# Minibinder mutants against a YdhG-like domain-containing protein

The target is a YdhG-like domain-containing protein from Gammaproteobacteria.

Target sequence: MKPTIESYLASLADDRQPAMTKLRSAIVNNLPSGFEEIMENMPSYVVPLSLFPAGYHCTPNTPLPFISFASQKNFVALYHFGMYADQELKDWFVAEYPKHMKTKLDMGKSCVRFKKPDQIPFELIAELAARRTVDEWLACYQNVKPR

Starting binder sequence: RFRATVSANFSDLESAPEPIEITSVTIFIDDDGDGDDLEALEVEVGDDLETVTFVFEADDLEDGDEVLAVVFIELSDGSIYFIPGNVRLDEVDR

Here is the predicted structure of the unmutated complex.
């Protein structure tokens, strides 16, 4: 039986549940219309096949990913795939981070790590979640998929 | 050292108008080290163009571990793959 996001969050350790719940809220409450929340291995936000029937090039008949997040052993991870493909968005996030946080940004490719669950910039993440529409993400994706 | 395999559709590599090669494979996992991106040392595309197997170095992992990761693959034409999911790790000698 495939877990729900609610059951996933409920399964987390006590020190992770509040941060992960707030992270979900920051994303889902600020995503532009059209993105769909799903749960496979981790909470994820995708462009559904109903809006983009061609889907994700890596796996036939798969919705194009946009955002995922997970509680890992040593950190909370935010995977924003838009930042991997969209350099302007990534540059914006990197520039904004120190305005919200005293900690050093721990980021590789599109993967952001938060080692301390009480030091997550939920307001910045809410802005990041809102910053690209489905159409903007699709346009950006066309530039990085195989031809 | 660890070996991992990810599944993706690479069939378009053979139909590309110009030769395309994998230029980078990076795995993003929690290995208790510095937590940085781990670049692959060895990369092999499966004969059926449906898998990539790669070798990387990591700390504090065990043979047969399955970890939630994201694998990033970059091609010479600038295209990218980002493959989230559980990845099984097989420890290899070296």
């Amino acid at each position: 039986m495939k877990p729900t996001i609610e059951s996933y969050l409920a399964s987390l350790a006590d020190d992770r549940q509040p941060a992960m719940t707030k992270l979900r809220s920051a994303i889902v409450n600020n995503l532009p219309s059209g993105f769909e929340e799903i749960m496979e291995n981790m909470p994820s936000y995708v462009v559904p096949l109903s809006l983009f029937p061609a889907g994700y090039h890596c796996t036939p008949n798969t919705p194009l990913p946009f955002i995922s997040f997970a509680s890992q052993k040593n950190f909370v991870a935010l995977y924003h795939f838009g930042m991997y493909a969209d350099q302007e968005l990534k540059d914006w996030f990197v520039a904004e981070y120190p305005k919200h946080m005293k900690t050093k940004l721990d980021m590789g490719k599109s993967c952001v790590r938060f080692k301390k669950p009480d030091q997550i910039p939920f307001e910045l993440i809410a802005e990041l979640a809102a910053r690209r529409t489905v159409d903007e993400w699709l346009a950006c994706y066309q530039n990085v998929k195989p031809r | 050292r660890f070996r991992a395999t990810v599944s993706a559709n690479f069939s378009d590599l053979e139909s590309a108008p110009e030769p395309i090669e994998i230029t980078s494979v990076t795995i993003f996992i929690d290995d208790d080290g510095d937590g940085d991106d781990l670049e692959a040392l060895e990369v092999e595309v499966g004969d059926d163009l449906e898998t990539v197997t790669f070798v990387f170095e990591a700390d504090d992992l065990e043979d047969g571990d399955e970890v939630l990761a994201v694998v990033f693959i970059e091609l010479s034409d600038g295209s990218i793959y980002f493959i989230p999911g559980n990845v099984r790790l097989d420890e290899v000698d070296r």

Every structure and binding outcome here comes from computation rather than experiment.

1. For binder mutant D32S/F72E/E74V, the predicted call is weakened binding relative to the starting design, which remains the current lead. On strand 5, E72 takes over the hydrogen bond to target Y84 and the salt bridge to target K109 that E74 supplied, but lacks the phenyl ring's contact with target S110 and C111. V74 only grazes target Y84, and loop residue S32 gives up the links to target K73 and N74. Moving the acid may not compensate for losing the ring, though the mutations are not tested separately.

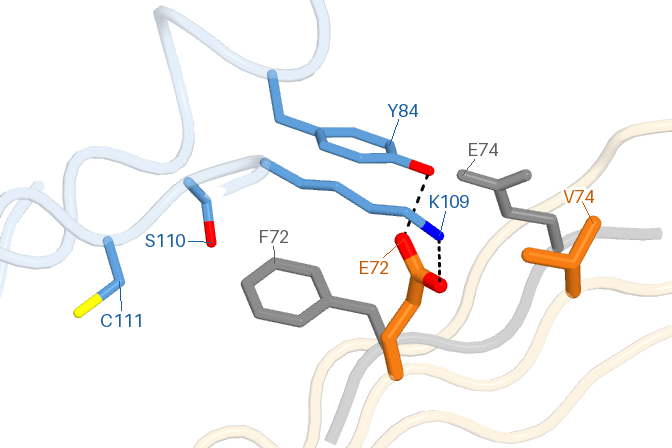
F72E and E74V beside target Y84, K109, S110 and C111, with old side chains gray, new ones orange and target residues blue. Here and below, any dashes link polar atoms that lie close in one sampled model; the discussion ignores those that don't recur across predictions.

2. Per the model, binding after D30Q/Y81L moves sharply downward from the current lead. Loop residue D30 hydrogen bonds to target K73 and N74, while Y81 on strand 6 rests against target H57, C58 and P146. The mutant cannot be placed reliably, so its contacts are unknown. A longer, neutral side chain at 30 or the missing ring at 81 could be responsible.

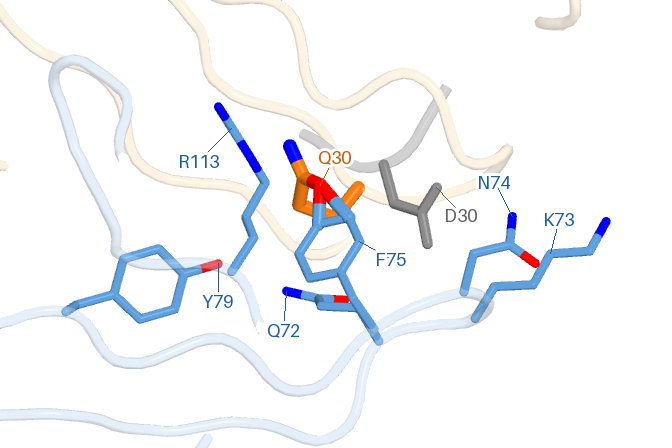
D30Q with target Q72, K73, N74 and F75.

3. If T26E/I80F is made, binding is predicted to be poorer than the current lead's. E26 on strand 2 adds a salt bridge to its neighbor, target K109. On strand 6, F80 keeps the backbone hydrogen bonds to target H57 and V144 but loses isoleucine's contact with target A85. Binder D32 also lets go of target K73 and N74. A rigid ring may suit position 80 less well, outweighing the new charge pair.

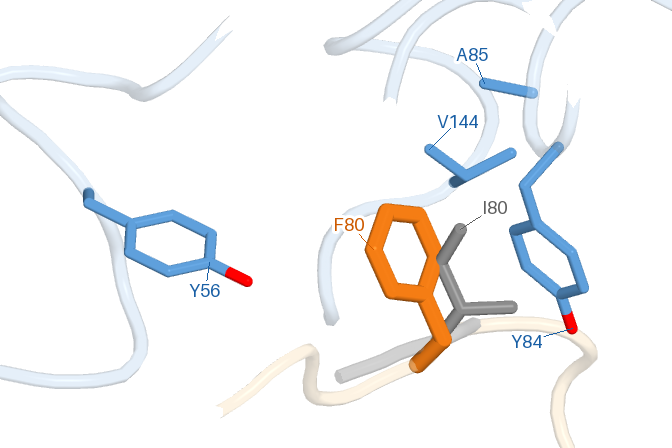
I80F with target Y56, Y84, A85 and V144.

4. For S24E/I29T, the predicted call is improved binding, and this mutant becomes the current lead. S24 on strand 2 hardly reaches target K109, whereas the longer, negatively charged glutamate forms a salt bridge with it. Loop position 29 stays peripheral, with threonine just brushing target Q72 and F75. Binder L68 and I83 gain contact with target N41 and C58 respectively, while binder D32 loses its salt bridge to target K73. The E24 bridge is a plausible source of the gain, although it is not isolated.

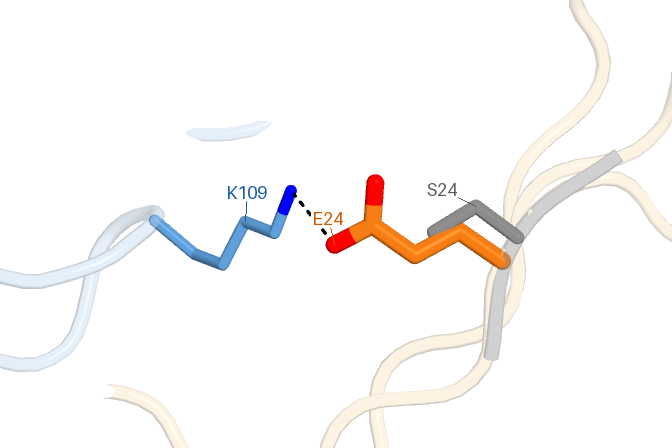
S24E with target K109.

5. Modelled binding after L68K/G78L moves far downward from the current lead. L68 on strand 5 lies against target N41 and M42, with its backbone hydrogen bonded to target Q72. G78 on strand 6 only skims target V144. No dependable complex emerges for the mutant. Lysine may bring an unwelcome charge beside the methionine, or leucine may not fit where glycine sits.

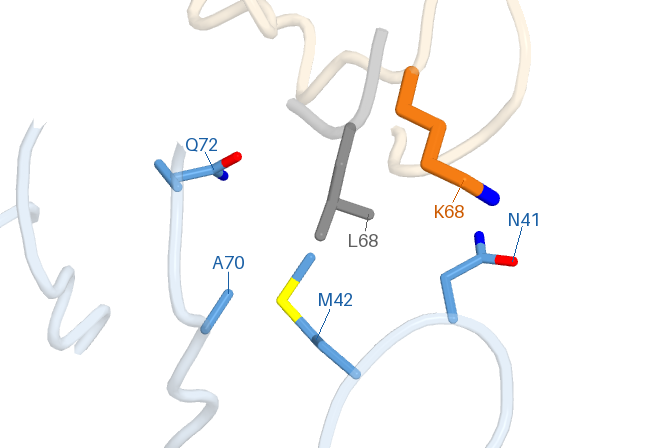
L68K with target N41, M42, A70 and Q72.

6. With D30S/D36E/I80L, binding is expected to be better, and the mutant takes over as the current lead. L80 preserves the backbone hydrogen bonds and the hydrophobic contact with target Y84, A85 and V144, though not F81. In the loop, S30 still meets target Q72 but drops the hydrogen bond to the K73 backbone, and position 36 has no stable partner before or after. Binder D32 now leans on target R113 and forms a salt bridge with target K115, despite lying near the acidic target D106. This loop rearrangement may help, but no single mutation can be credited.

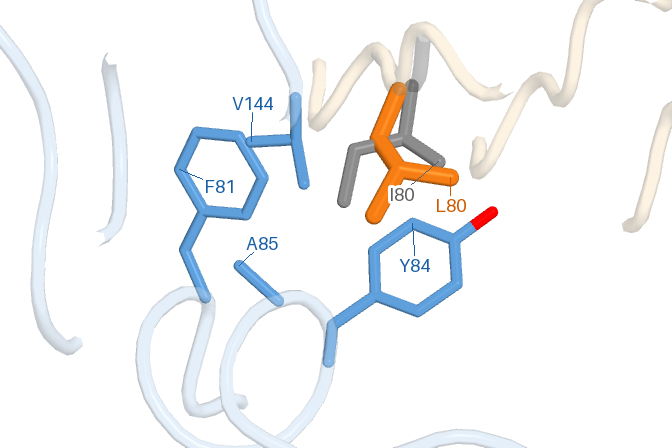
I80L with target F81, Y84, A85 and V144.

7. For G33T/F72Y, the predicted call is greatly weakened binding relative to the current lead. Y72 stays against target Y84 and K109, and its hydroxyl adds a possible partner for target S110, to which the residue now hydrogen bonds. Loop position 33 makes no lasting contact either way. Binder V70 and P84 both lose target M42. The hydroxyl may disturb nearby hydrophobic packing, or the loop may need glycine's flexibility.

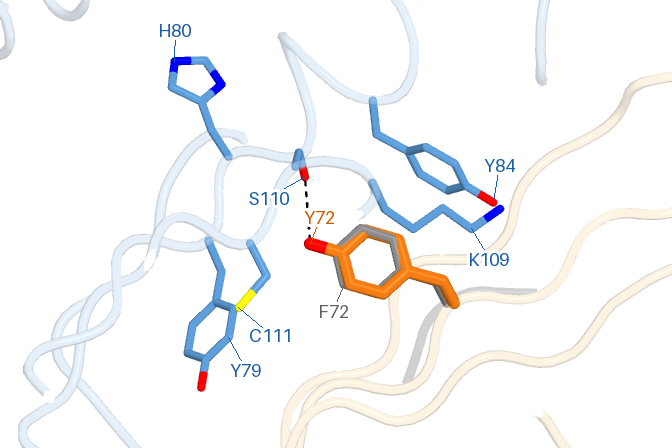
F72Y with target Y79, Y84, K109, S110 and C111.

8. Per the model, binding after S30D/D31G/E74D moves steeply downward from the current lead. D30 hydrogen bonds to the backbone of target K73 and N74, while position 31 stays off the interface. The shorter D74 keeps its polar links to target Y84 and K109 but no longer lies against the tyrosine ring. Binder G35 and D37 engage target R113, while binder D32 leaves target F75 and K115. The added polar contacts apparently fail to offset these losses.

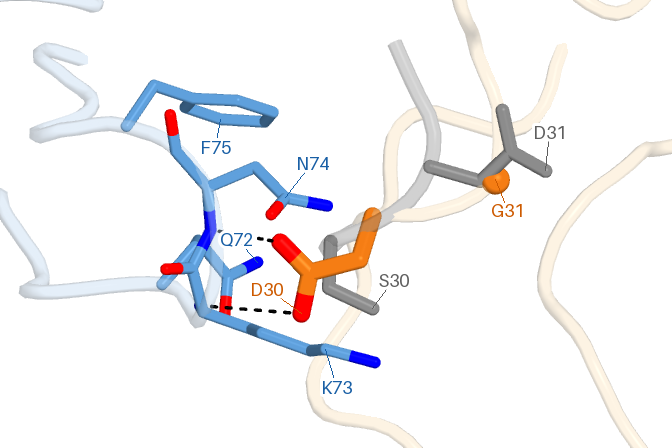
S30D and D31G with target Q72, K73, N74 and F75.

9. If S30D/L38P is made, binding is predicted to be much poorer than the current lead's. D30 again bonds to the backbone of target K73 and N74, and binder D32 comes away from target F75 and R113. Loop position 38 has no persistent target contact, though proline could constrain the backbone. Both mutants that restore D30 disturb D32, suggesting that serine suits this loop better, but each carries other mutations too.

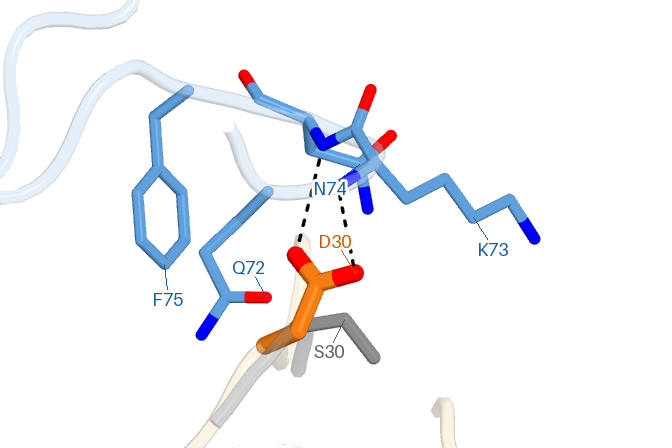
S30D with target Q72, K73, N74 and F75.

10. For S79W/P84F, the predicted call is a large drop in binding from the current lead. Both positions are on strand 6. S79 touches only target P146, whereas W79 spreads across target H57, Y141 and V144 through P146 and hydrogen bonds to H57. F84 adds target F81 to proline's contact with M42. However, the binder shifts, with its F28 leaving target G108 and K109 and its D12 leaving target P146. The large rings probably gain local contact at the expense of the overall fit.

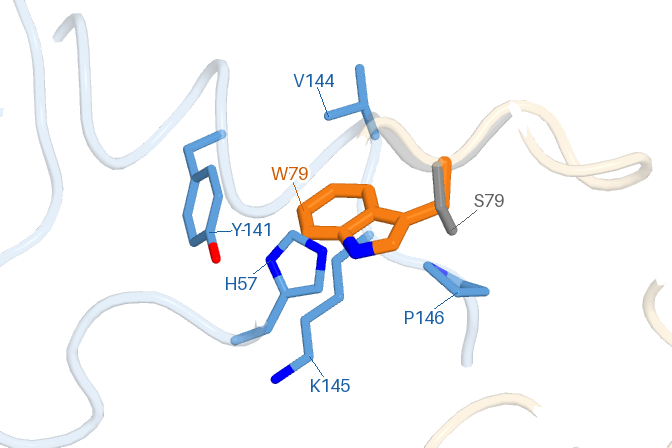
S79W with target H57, Y141, V144, K145 and P146.

11. Modelled binding after N9D/T29Y/N86I moves downward from the current lead. In its loop, D9 keeps the backbone pairing with target C58 but loses the hydrogen bond to the H57 backbone, plausibly because aspartate lacks asparagine's side-chain donor. Y29 remains marginal to target Q72 and F75. I86 on strand 6 sits more firmly against target N41, while binder D32 loses its salt bridge to target K115. The lost polar links may matter more than the added packing.

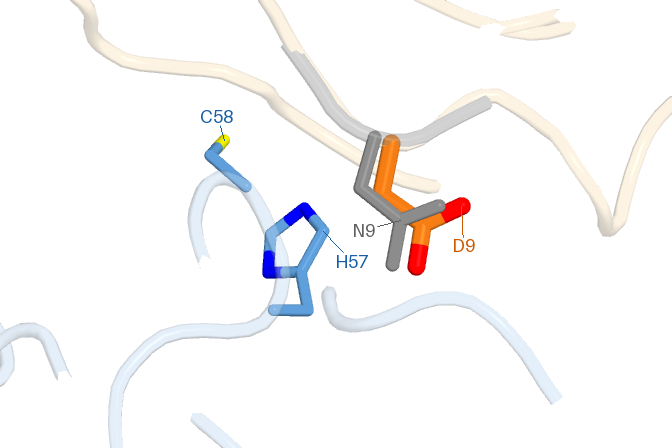
N9D with target H57 and C58.

12. With S7D/D12Q, binding is expected to be far poorer than the current lead's. S7 on strand 1 has only glancing contact with target C58, and D12 on helix 1 rests against target P146. The mutant's position on the target is uncertain, and these modest contacts do not explain so large a loss.

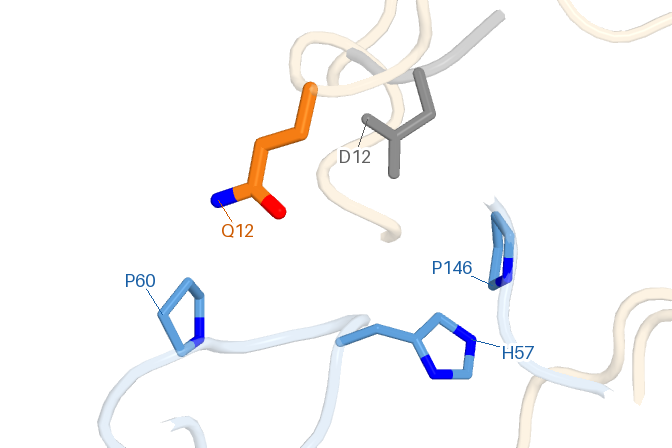
D12Q with target H57, P60 and P146.

13. For V70I/E74R/F82L, the predicted call is severely weakened binding relative to the current lead. V70 on strand 5 meets target M42 and Y79, E74 pairs with target Y84 and K109, and F82 on strand 6 nestles among target P65, Y79 and F81. The model finds no trustworthy arrangement for the mutant. Arginine would likely be repelled by target K109, and leucine would remove a ring from an aromatic patch, but their effects cannot be separated from that of V70I.

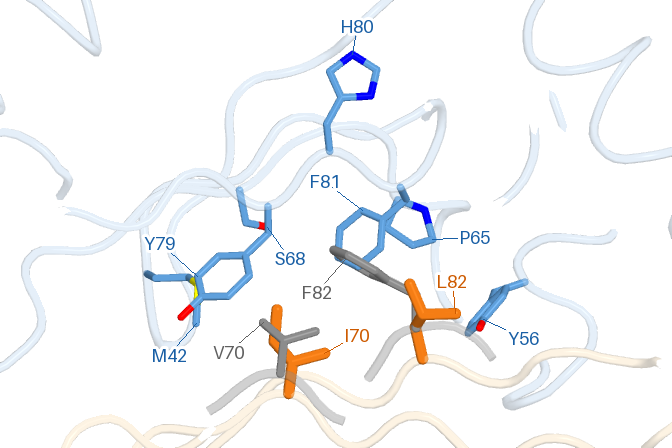
F82L and V70I with target M42, Y56, P65, Y79 and F81.

14. Per the model, binding after A8I/L68F moves strongly downward from the current lead. Loop residue A8 sits at the edge of target C58, next to the pairing made by binder N9, and L68 contacts target N41 and M42. Both side chains grow, and the binder no longer docks convincingly. Alongside L68K, this hints that position 68 needs leucine's size and hydrophobicity, though neither replacement is tested alone.

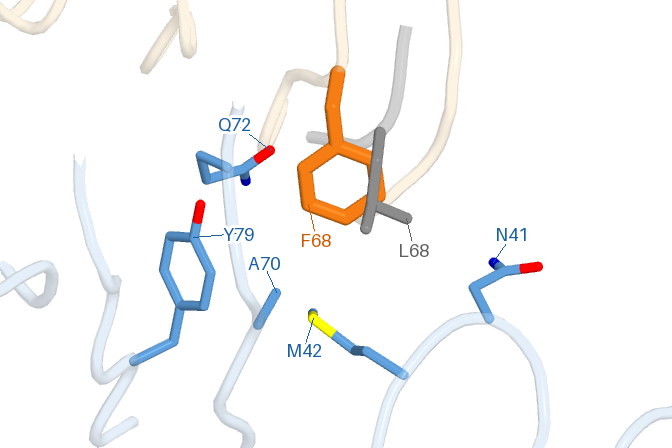
L68F with target N41, M42, A70, Q72 and Y79.

15. If V70M/F72Q/L80F is made, binding is predicted to be much poorer than the current lead's. M70 extends to target F81, Q72 in the binder adds a hydrogen bond to target S110, and F80 retains leucine's contacts, including target A85. Meanwhile, binder F82 trades target P65 and Y79 for Y84, and binder P84 loses target M42. The longer methionine may crowd these neighbors, or the more polar residue at 72 may again be unfavorable.

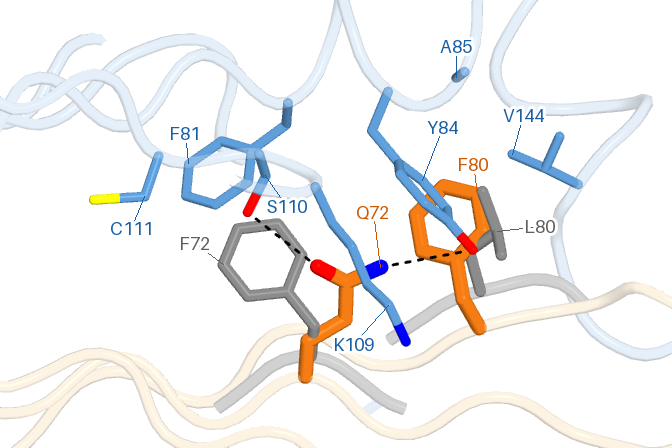
L80F and F72Q with target F81, Y84, A85, K109, S110 and V144.

The best design is the lead from mutant 6, which carries S24E/I29T/D30S/D36E/I80L and is predicted to bind far better than the starting design, with a confidently modelled interface.

Final binder sequence: RFRATVSANFSDLESAPEPIEITEVTIFTSDDGDGEDLEALEVEVGDDLETVTFVFEADDLEDGDEVLAVVFIELSDGSLYFIPGNVRLDEVDR

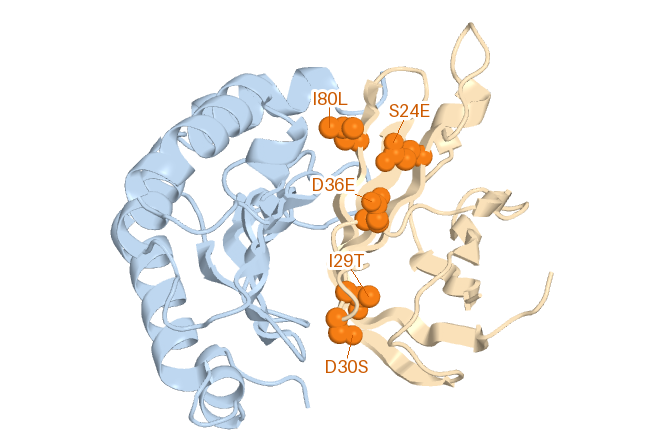
The final complex, with the target pale blue, the binder pale orange and side chains that differ from the start as orange spheres.

The predictions favor a hydrophobic center built on binder strands 5 and 6: leucine at 68 and valine at 70 against target M42, phenylalanine at 72 and an aliphatic residue at 80 against target Y84, tyrosine at 81 beside target H57 and C58, and phenylalanine at 82 among target P65, Y79 and F81. Backbone hydrogen bonds from binder positions 9, 68, 80 and 82 hold this surface in register.

Around that center, the predictions favor glutamates at binder 24 and 74 facing target K109, asparagine at 9, and serine at 30 in a loop that lets binder D32 reach target R113 and K115. They disfavor more polar residues at 72, replacing E74 or L68, and large rings at 79, 80 and 84, even when these changes add contacts. Every mutant combines mutations, so these preferences for individual positions remain inferences.